# Fitting a minibinder to an acidic, aromatic site on a CheY-like domain

A surface that mixes carboxylates with exposed rings poses two chemical problems. The rings offer nonpolar area to bury, while the neighbouring acids resist leaving water unless they find polar partners. The target here, a CheY or CheY-like receiver domain from Pontibaca methylaminivorans, presented such a surface to an 89-residue minibinder. Every structure and binding effect described below was predicted by computation, not measured.

Target sequence: MSSDICLPLAGKTILVVEDEYFQAEDLEQALVKAGARLAGPCPSVAAGRIALDGEPIDAAVLDINLGGEDVYALAEILNTRKIPFLFATGYDRASLPRSYRGTPVLEKPFGIEQLLDALVGLCESGERQAARKQRARQD

Starting binder: SSFELALRKLERMLRFGEGKYPPEQFRLQEQLVRRVQDIVREYAPTASRREIAALAKRAVDDFAYENPGILPEIVESVREAVWRQFLEQ

Structure prediction before any mutation:
Amino acid sequence: MSSDICLPLAGKTILVVEDEYFQAEDLEQALVKAGARLAGPCPSVAAGRIALDGEPIDAAVLDINLGGEDVYALAEILNTRKIPFLFATGYDRASLPRSYRGTPVLEKPFGIEQLLDALVGLCESGERQAARKQRARQD
Amino acid sequence: SSFELALRKLERMLRFGEGKYPPEQFRLQEQLVRRVQDIVREYAPTASRREIAALAKRAVDDFAYENPGILPEIVESVREAVWRQFLEQ
């Protein structure tokens, strides 16, 4: 009776910024089922800023189509804080600003497995960076 | 029960809307959602899921007529919630 439950995001707090209620609900359900805690879901940039100040965030999902708001203001804060993130979009990724062309993008509709794989990868990259920093200080 | 789940999902919609909408629109959303919740509570013991959905849909339509300044997306989201909770299943 070994545990077959896979919780790939156990111990992670994921910020979700999405202004469409049912899309936010679907994201939340998928992430909680994967073992994550949610910061949000945040329907606005203002709510996202508050969430960033309220708790440590391991990774974020940002909807580019955030009701005409400048989601890139949040992306710049995440970059400054070294919090990895990805964009979700229903638009062509060619419209993404040049400075974000290296950022992972999930085009809607995307599968839950795509989302989880991307977030696990982001969280692992952050952990490797932190481990290298720790070792460098000890040397 | 499934009706208790529907009531909780409607309540979560209000928490989301409070972070999204200006206060006047949120107050309209709250009034609409509470009206739908009241229908669910009143008729759940005796009515079918289809009957509850029909009552809720009419209440949504009546509320939109009574409140022409309500954002269409609020009305549409409550219609979708009714469909997901009572008819999709």
């Amino acid at each position: 009776m070994s545990s077959d439950i896979c919780l790939p995001l156990a111990g992670k707090t994921i910020l979700v910024v999405e202004d469409e209620y049912f899309q936010a609900e679907d994201l939340e359900q998928a992430l909680v089922k994967a073992g994550a805690r949610l910061a949000g879901p945040c329907p606005s940039v203002a709510a996202g800023r508050i969430a960033l100040d309220g708790e440590p965030i391991d990774a974020a999902v940002l909807d580019i189509n955030l009701g005409g708001e400048d989601v890139y203001a949040l992306a710049e804060i995440l970059n400054t804080r070294k919090i990895p993130f990805l964009f979700a979009t229903g638009y062509d990724r060619a419209s993404l600003p040049r400075s974000y062309r290296g950022t992972p993008v999930l085009e809607k509709p995307f599968g839950i497995e795509q989302l989880l794989d991307a977030l696990v990868g982001l969280c692992e990259s952050g952990e490797r960076q932190a481990a290298r920093k720790q070792r460098a200080r000890q040397d | 029960s499934s009706f208790e789940l529907a009531l909780r999902k409607l309540e979560r919609m209000l928490r989301f809307g409070e972070g999204k909408y200006p206060p006047e629109q949120f107050r309209l959303q709250e009034q609409l959602v509470r009206r739908v919740q009241d229908i669910v509570r009143e008729y759940a013991p005796t009515a079918s899921r289809r009957e509850i959905a029909a009552l809720a849909k009419r209440a949504v339509d009546d509320f939109a007529y009574e409140n022409p300044g309500i954002l269409p997306e609020i009305v549409e989201s409550v219609r979708e919630a009714v469909w997901r909770q009572f008819l999709e299943q």

In the binder's first helix, F16 lay against target D19, E20, Y21, A24, P41 and P43, and M13 against target Y21 and F22. Binder K9 made a backbone hydrogen bond with target Y21, R12 paired with target E28, and K20 touched target P43 and hydrogen-bonded to the backbone of target D19. From the fourth helix, binder E80, A81 and R84 surrounded target F22, with R84 also pairing with target D26.

Each trial made two binder substitutions in the reference, meaning the best design so far, and was compared with it.

## Trial 1: A44G and Y65R

A44G with Y65R left predicted binding about the same. These positions, in the second and third helices, made no steady target contact before or after. The starting design remained the reference.

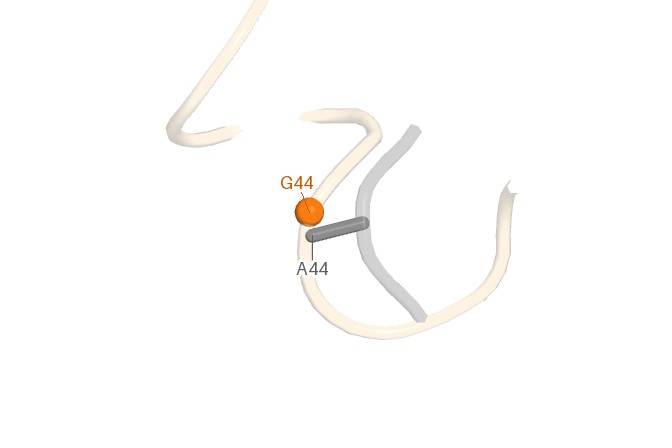
A44G, with no target residue near enough to draw; close-ups show old side chains in gray, new ones in orange and target residues in blue. Here and below, any dashes link polar atoms that lie close in one sampled model; some don't hold up in repeat predictions, and the text doesn't count them.

## Trial 2: F16H and R84M

F16H with R84M was expected to hurt greatly, and was dropped. No reliable complex emerged. Histidine put a smaller, more polar ring at the binder's broadest contact, while methionine could not form a salt bridge with target D26. Either loss could have been responsible.

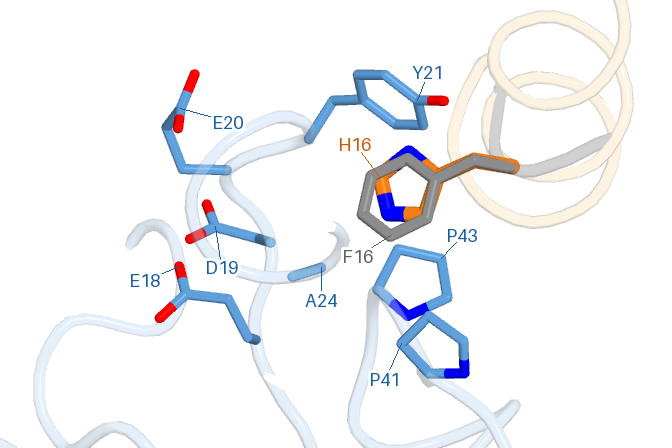
F16H, overlaid on the reference pose, with target D19, Y21, P41 and P43.

## Trial 3: F16M and S77D

The F16M, S77D variant was predicted to bind worse and was not kept. M16 held target D19, Y21, A24 and P41 but missed E20 and P43, suggesting that a flexible chain covered this patch less well than a ring. D77, in the fourth helix, only grazed target F22, as serine had. Binder K9 gained a salt bridge with target E25, while M13 lost target F22.

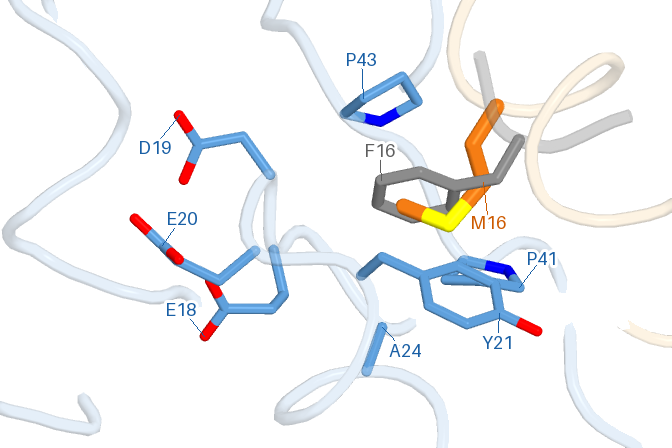
F16M with target D19, E20, Y21, A24, P41 and P43.

## Trial 4: R12Y and F16H

Predicted binding was far weaker with R12Y and F16H, so both were discarded. The binder's placement became uncertain. Tyrosine removed the charge facing target E28, and this second setback with histidine hinted that position 16 preferred a less polar ring.

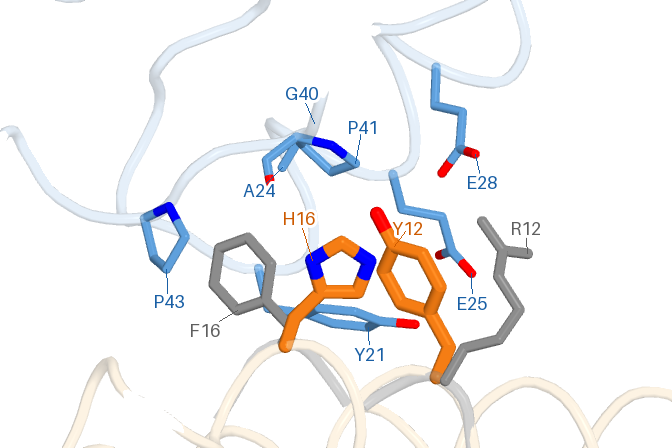
F16H and R12Y, overlaid on the reference pose, with target Y21, E28, P41 and P43.

## Trial 5: K9N and F16I

K9N and F16I together were predicted to impair binding severely and were set aside. No dependable pose was found. Isoleucine is hydrophobic but lacks a flat face, so shape may have mattered at position 16. However, asparagine also shortened and neutralized the binder residue beside target Y21.

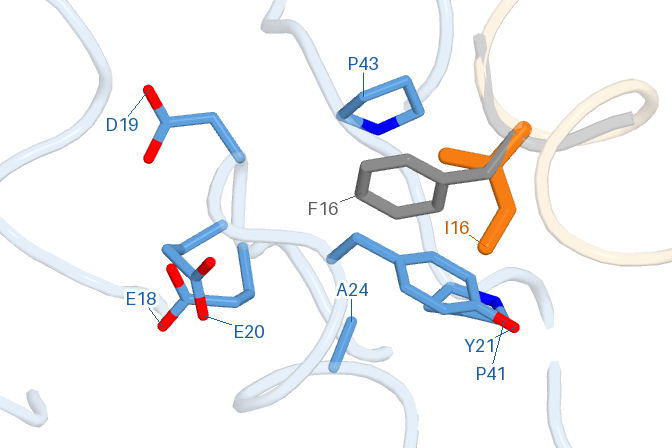
F16I, overlaid on the reference pose, with target Y21, A24, P41 and P43.

## Trial 6: G19A and R84L

G19A with R84L gave what was expected to be a weaker binder, and the reference stood. In the first helix, A19 rested on target P43, which glycine had only brushed. L84 kept target F22 but lost the salt bridge to target D26, the likelier cost. Arginine can serve both, laying its hydrocarbon stem on a ring while its tip meets an acid.

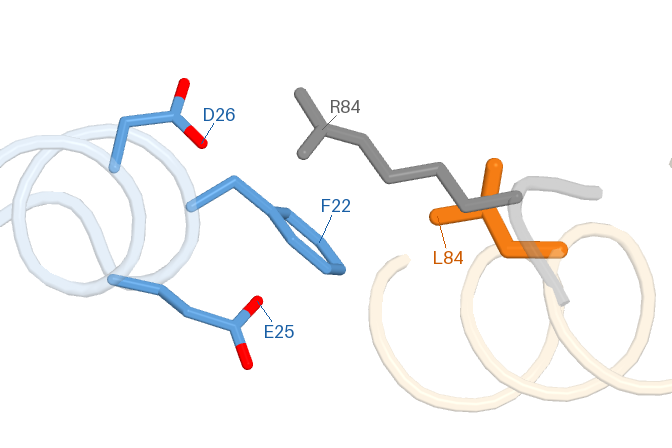
R84L with target F22, E25 and D26.

## Trial 7: F16E and S77D

F16E plus S77D was predicted to bind much worse and was dropped. The complex could not be modelled confidently. With the same S77D, methionine at 16 had preserved a pose, which pointed to the glutamate. It probably replaced nonpolar packing with repulsion from target D19 and E20.

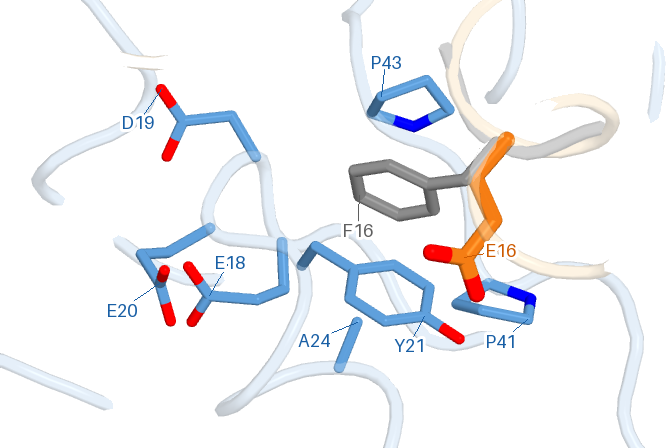
F16E, overlaid on the reference pose, with target D19, E20, Y21 and P41.

## Trial 8: R12K and G19L

R12K with G19L was predicted to improve binding and became the reference. K12 preserved the salt bridge to target E28, L19 settled against target P43, and binder K9 gained a salt bridge with target E25. Leucine plausibly extended the nonpolar contact and steadied the helix better than glycine, though neither substitution was tested alone.

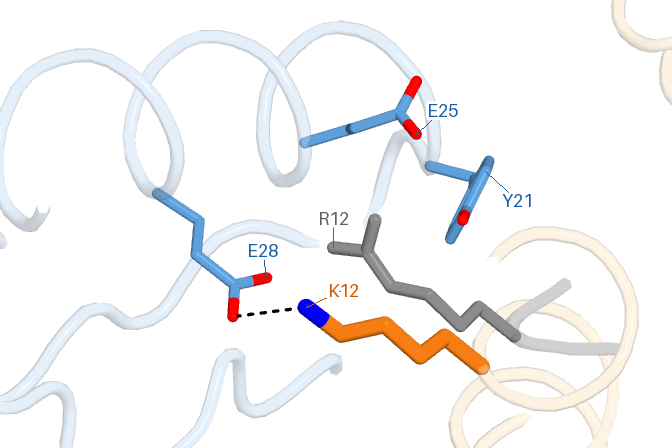
R12K with target Y21, E25 and E28.

## Trial 9: S77M and Q85R

Predicted binding was stronger with S77M and Q85R, and both were carried forward. In the fourth helix, Q85 had lacked a steady partner, whereas R85 paired with target E25. M77 still only skimmed target F22. Binder K9 gave up its bridge to target E25, and F16 lost target E20 and A24. The new ion pair was a plausible, though unisolated, source of the gain.

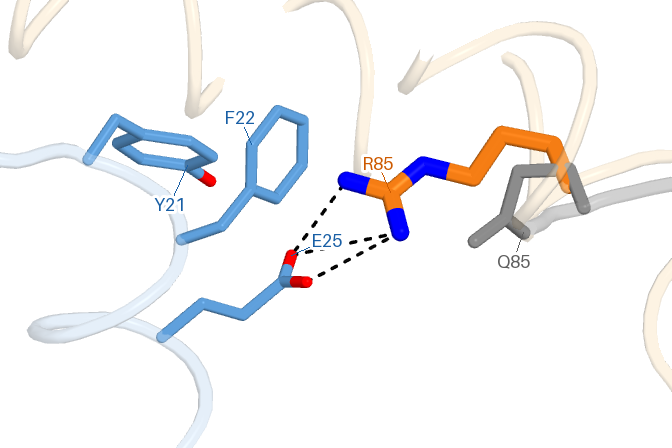
Q85R with target Y21, F22 and E25.

## Trial 10: F16M and R85W

The F16M, R85W variant was expected to be a far weaker binder and was not retained. M16 contacted only target Y21 and A24, abandoning D19 and both prolines. W85 found no steady partner, and binder R84 also lost a salt bridge it had been making with target E25. Ring packing and charge pairing thus eroded together.

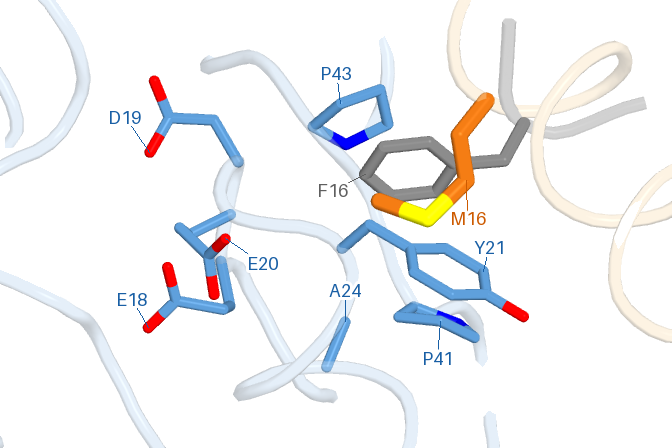
F16M with target D19, Y21, A24, P41 and P43.

## Trial 11: K12N and L19I

K12N with L19I was expected to hurt badly, leaving the reference unchanged. No convincing pose remained. Short, neutral asparagine could not replace the salt bridge to target E28. Isoleucine, which branches next to the backbone, may also have suited the helix or target P43 less well than leucine.

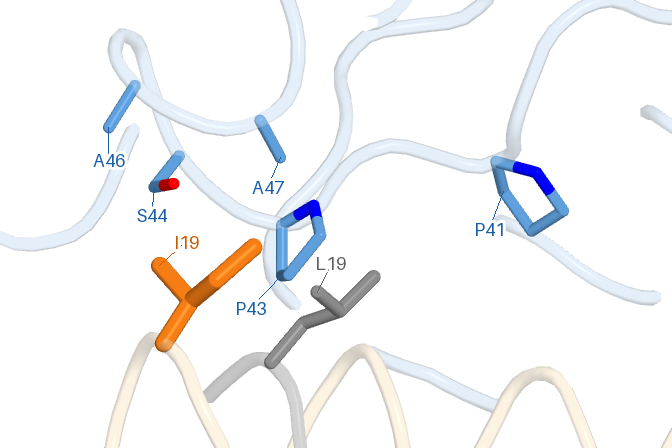
L19I with target P41, P43 and S44.

## Trial 12: M13L and F16E

With M13L and F16E, predicted binding was much weaker, and neither was kept. The binder had no well-defined placement. Glutamate again put negative charge near target D19, so little could be learned about leucine replacing M13 against target Y21.

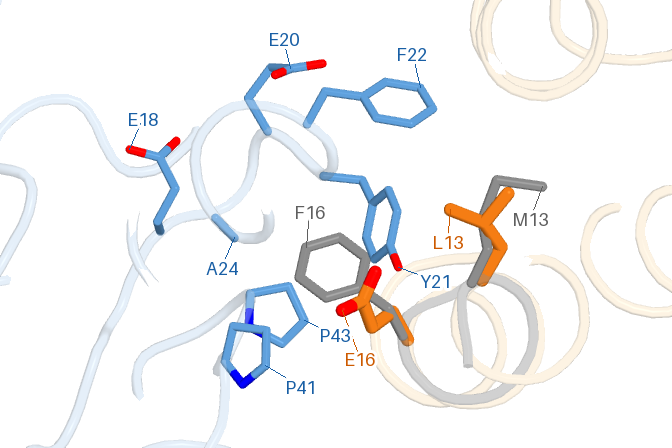
F16E and M13L, overlaid on the reference pose, with target E20, Y21, F22 and P41.

## Trial 13: K9R and K20R

K9R with K20R made little difference to predicted binding, and the reference stayed. R9 paired with target E25, where K9 had by now only grazed target Y21. R20 kept target P43 and traded the backbone hydrogen bond to target D19 for packing and a salt bridge there. Binder F16 regained target E20 and A24, and M77 reached target Y21. However, binder R84 lost target F22, E25 and D26, so gains and losses apparently cancelled.

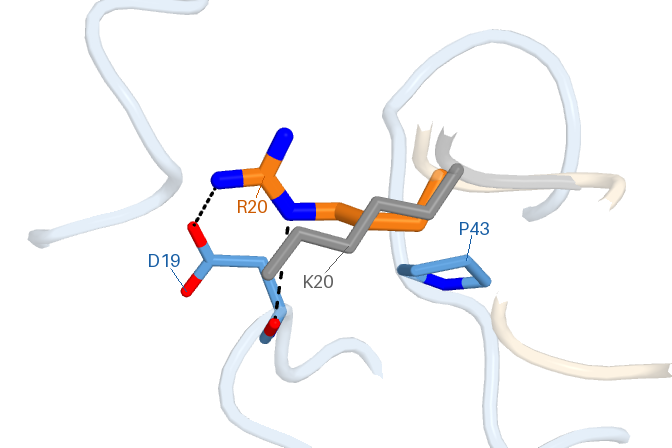
K20R with target D19 and P43.

## Trial 14: L19I and E80M

L19I and E80M were predicted to impair binding sharply and were discarded. The modelled pose was unreliable. Both designs containing I19 had now fared this way, casting suspicion on its fit at target P43, although replacing binder E80 beside target F22 could also have contributed.

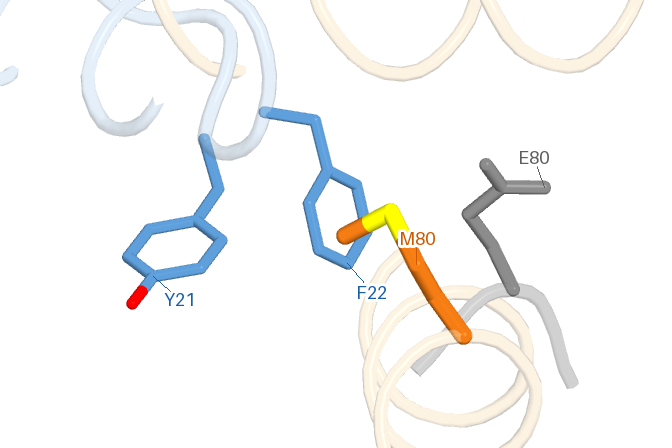
E80M, overlaid on the reference pose, with target Y21 and F22.

## Trial 15: Y21F and R27A

The binder substitutions Y21F and R27A were expected to help, and this variant became the reference. Neither position, in a loop and the second helix respectively, steadily touched the target before or after. Binder M77 did gain packing against the target's own Y21. An indirect adjustment was possible, but the contacts did not reveal how.

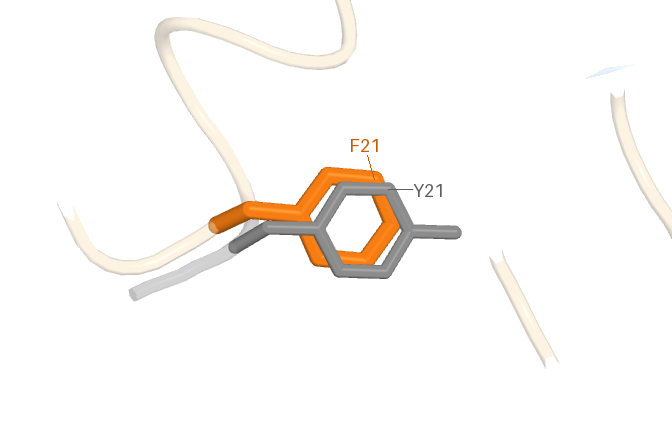
Binder Y21F, with no target residue near enough to draw.

## Trial 16: Q29M and Y65R

With Q29M and Y65R, the binder was predicted to bind far worse, and the reference was retained. No trustworthy pose emerged, although neither original residue had steadily contacted the target. Y65R had been tolerated in an earlier background, tentatively implicating Q29M in the second helix, but the contacts offered no explanation.

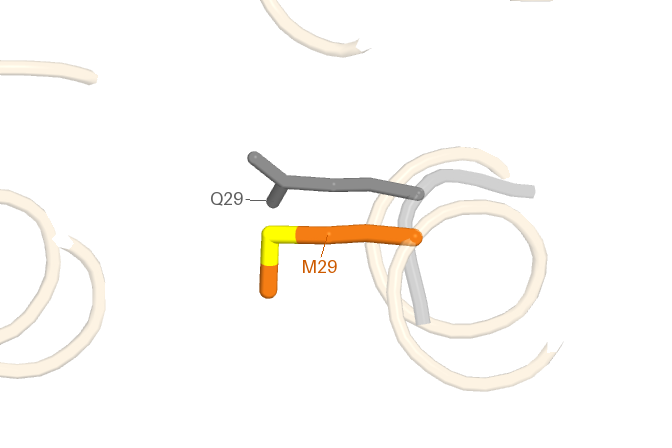
Binder Q29M, overlaid on the reference pose, with no target residue near enough to draw.

## Trial 17: Q37M and A59V

Q37M with A59V left predicted binding essentially unchanged and was not adopted. These positions in the second and third helices had no steady target contact in either form.

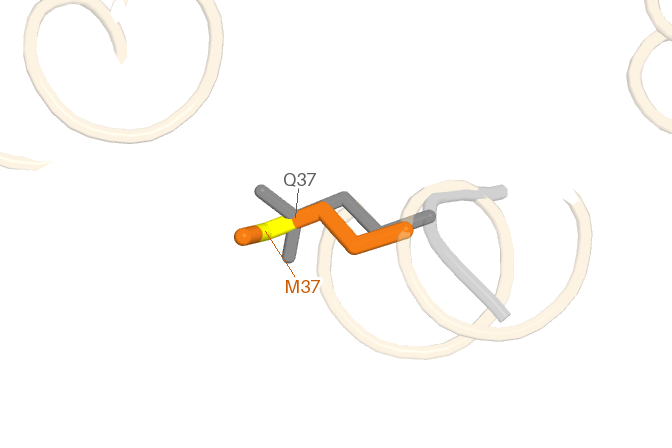
Q37M, with no target residue near enough to draw.

## What the target asks of a binder

The best design came from trial 15 and carried R12K, G19L, Y21F, R27A, S77M and Q85R. It was predicted to bind far better than the start, with a confidently modelled interface.

Final binder: SSFELALRKLEKMLRFGELKFPPEQFALQEQLVRRVQDIVREYAPTASRREIAALAKRAVDDFAYENPGILPEIVEMVREAVWRRFLEQ

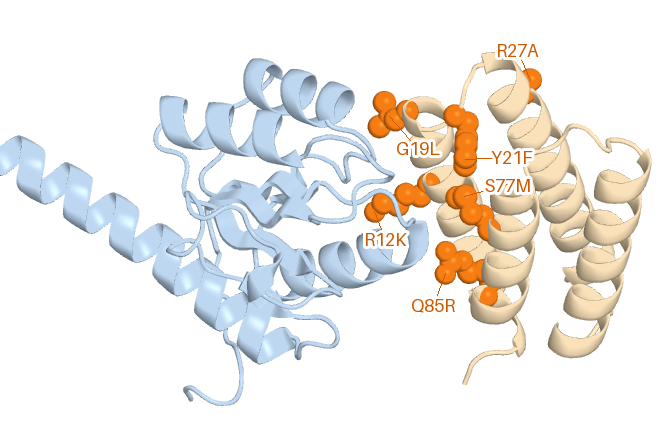
The final complex, with the target pale blue, the binder pale orange and substituted side chains as orange spheres.

The predictions favored a nonpolar centre on the binder: phenylalanine at 16 against target Y21, P41 and P43, leucine at 19 on target P43, and methionines at 13 and 77 on target Y21. Binder M13, E80 and R84 covered target F22.

Around that centre, they favored long, positively charged side chains: lysine or arginine at 12 for target E28, at 20 for target D19, and arginines at 84 and 85 for target E25 and D26.

They disfavored every design that replaced binder F16, put isoleucine at 19, or neutralized position 12, 84 or 85, although paired substitutions left individual blame uncertain. New salt bridges brought no predicted benefit when they came with the loss of those made by binder R84.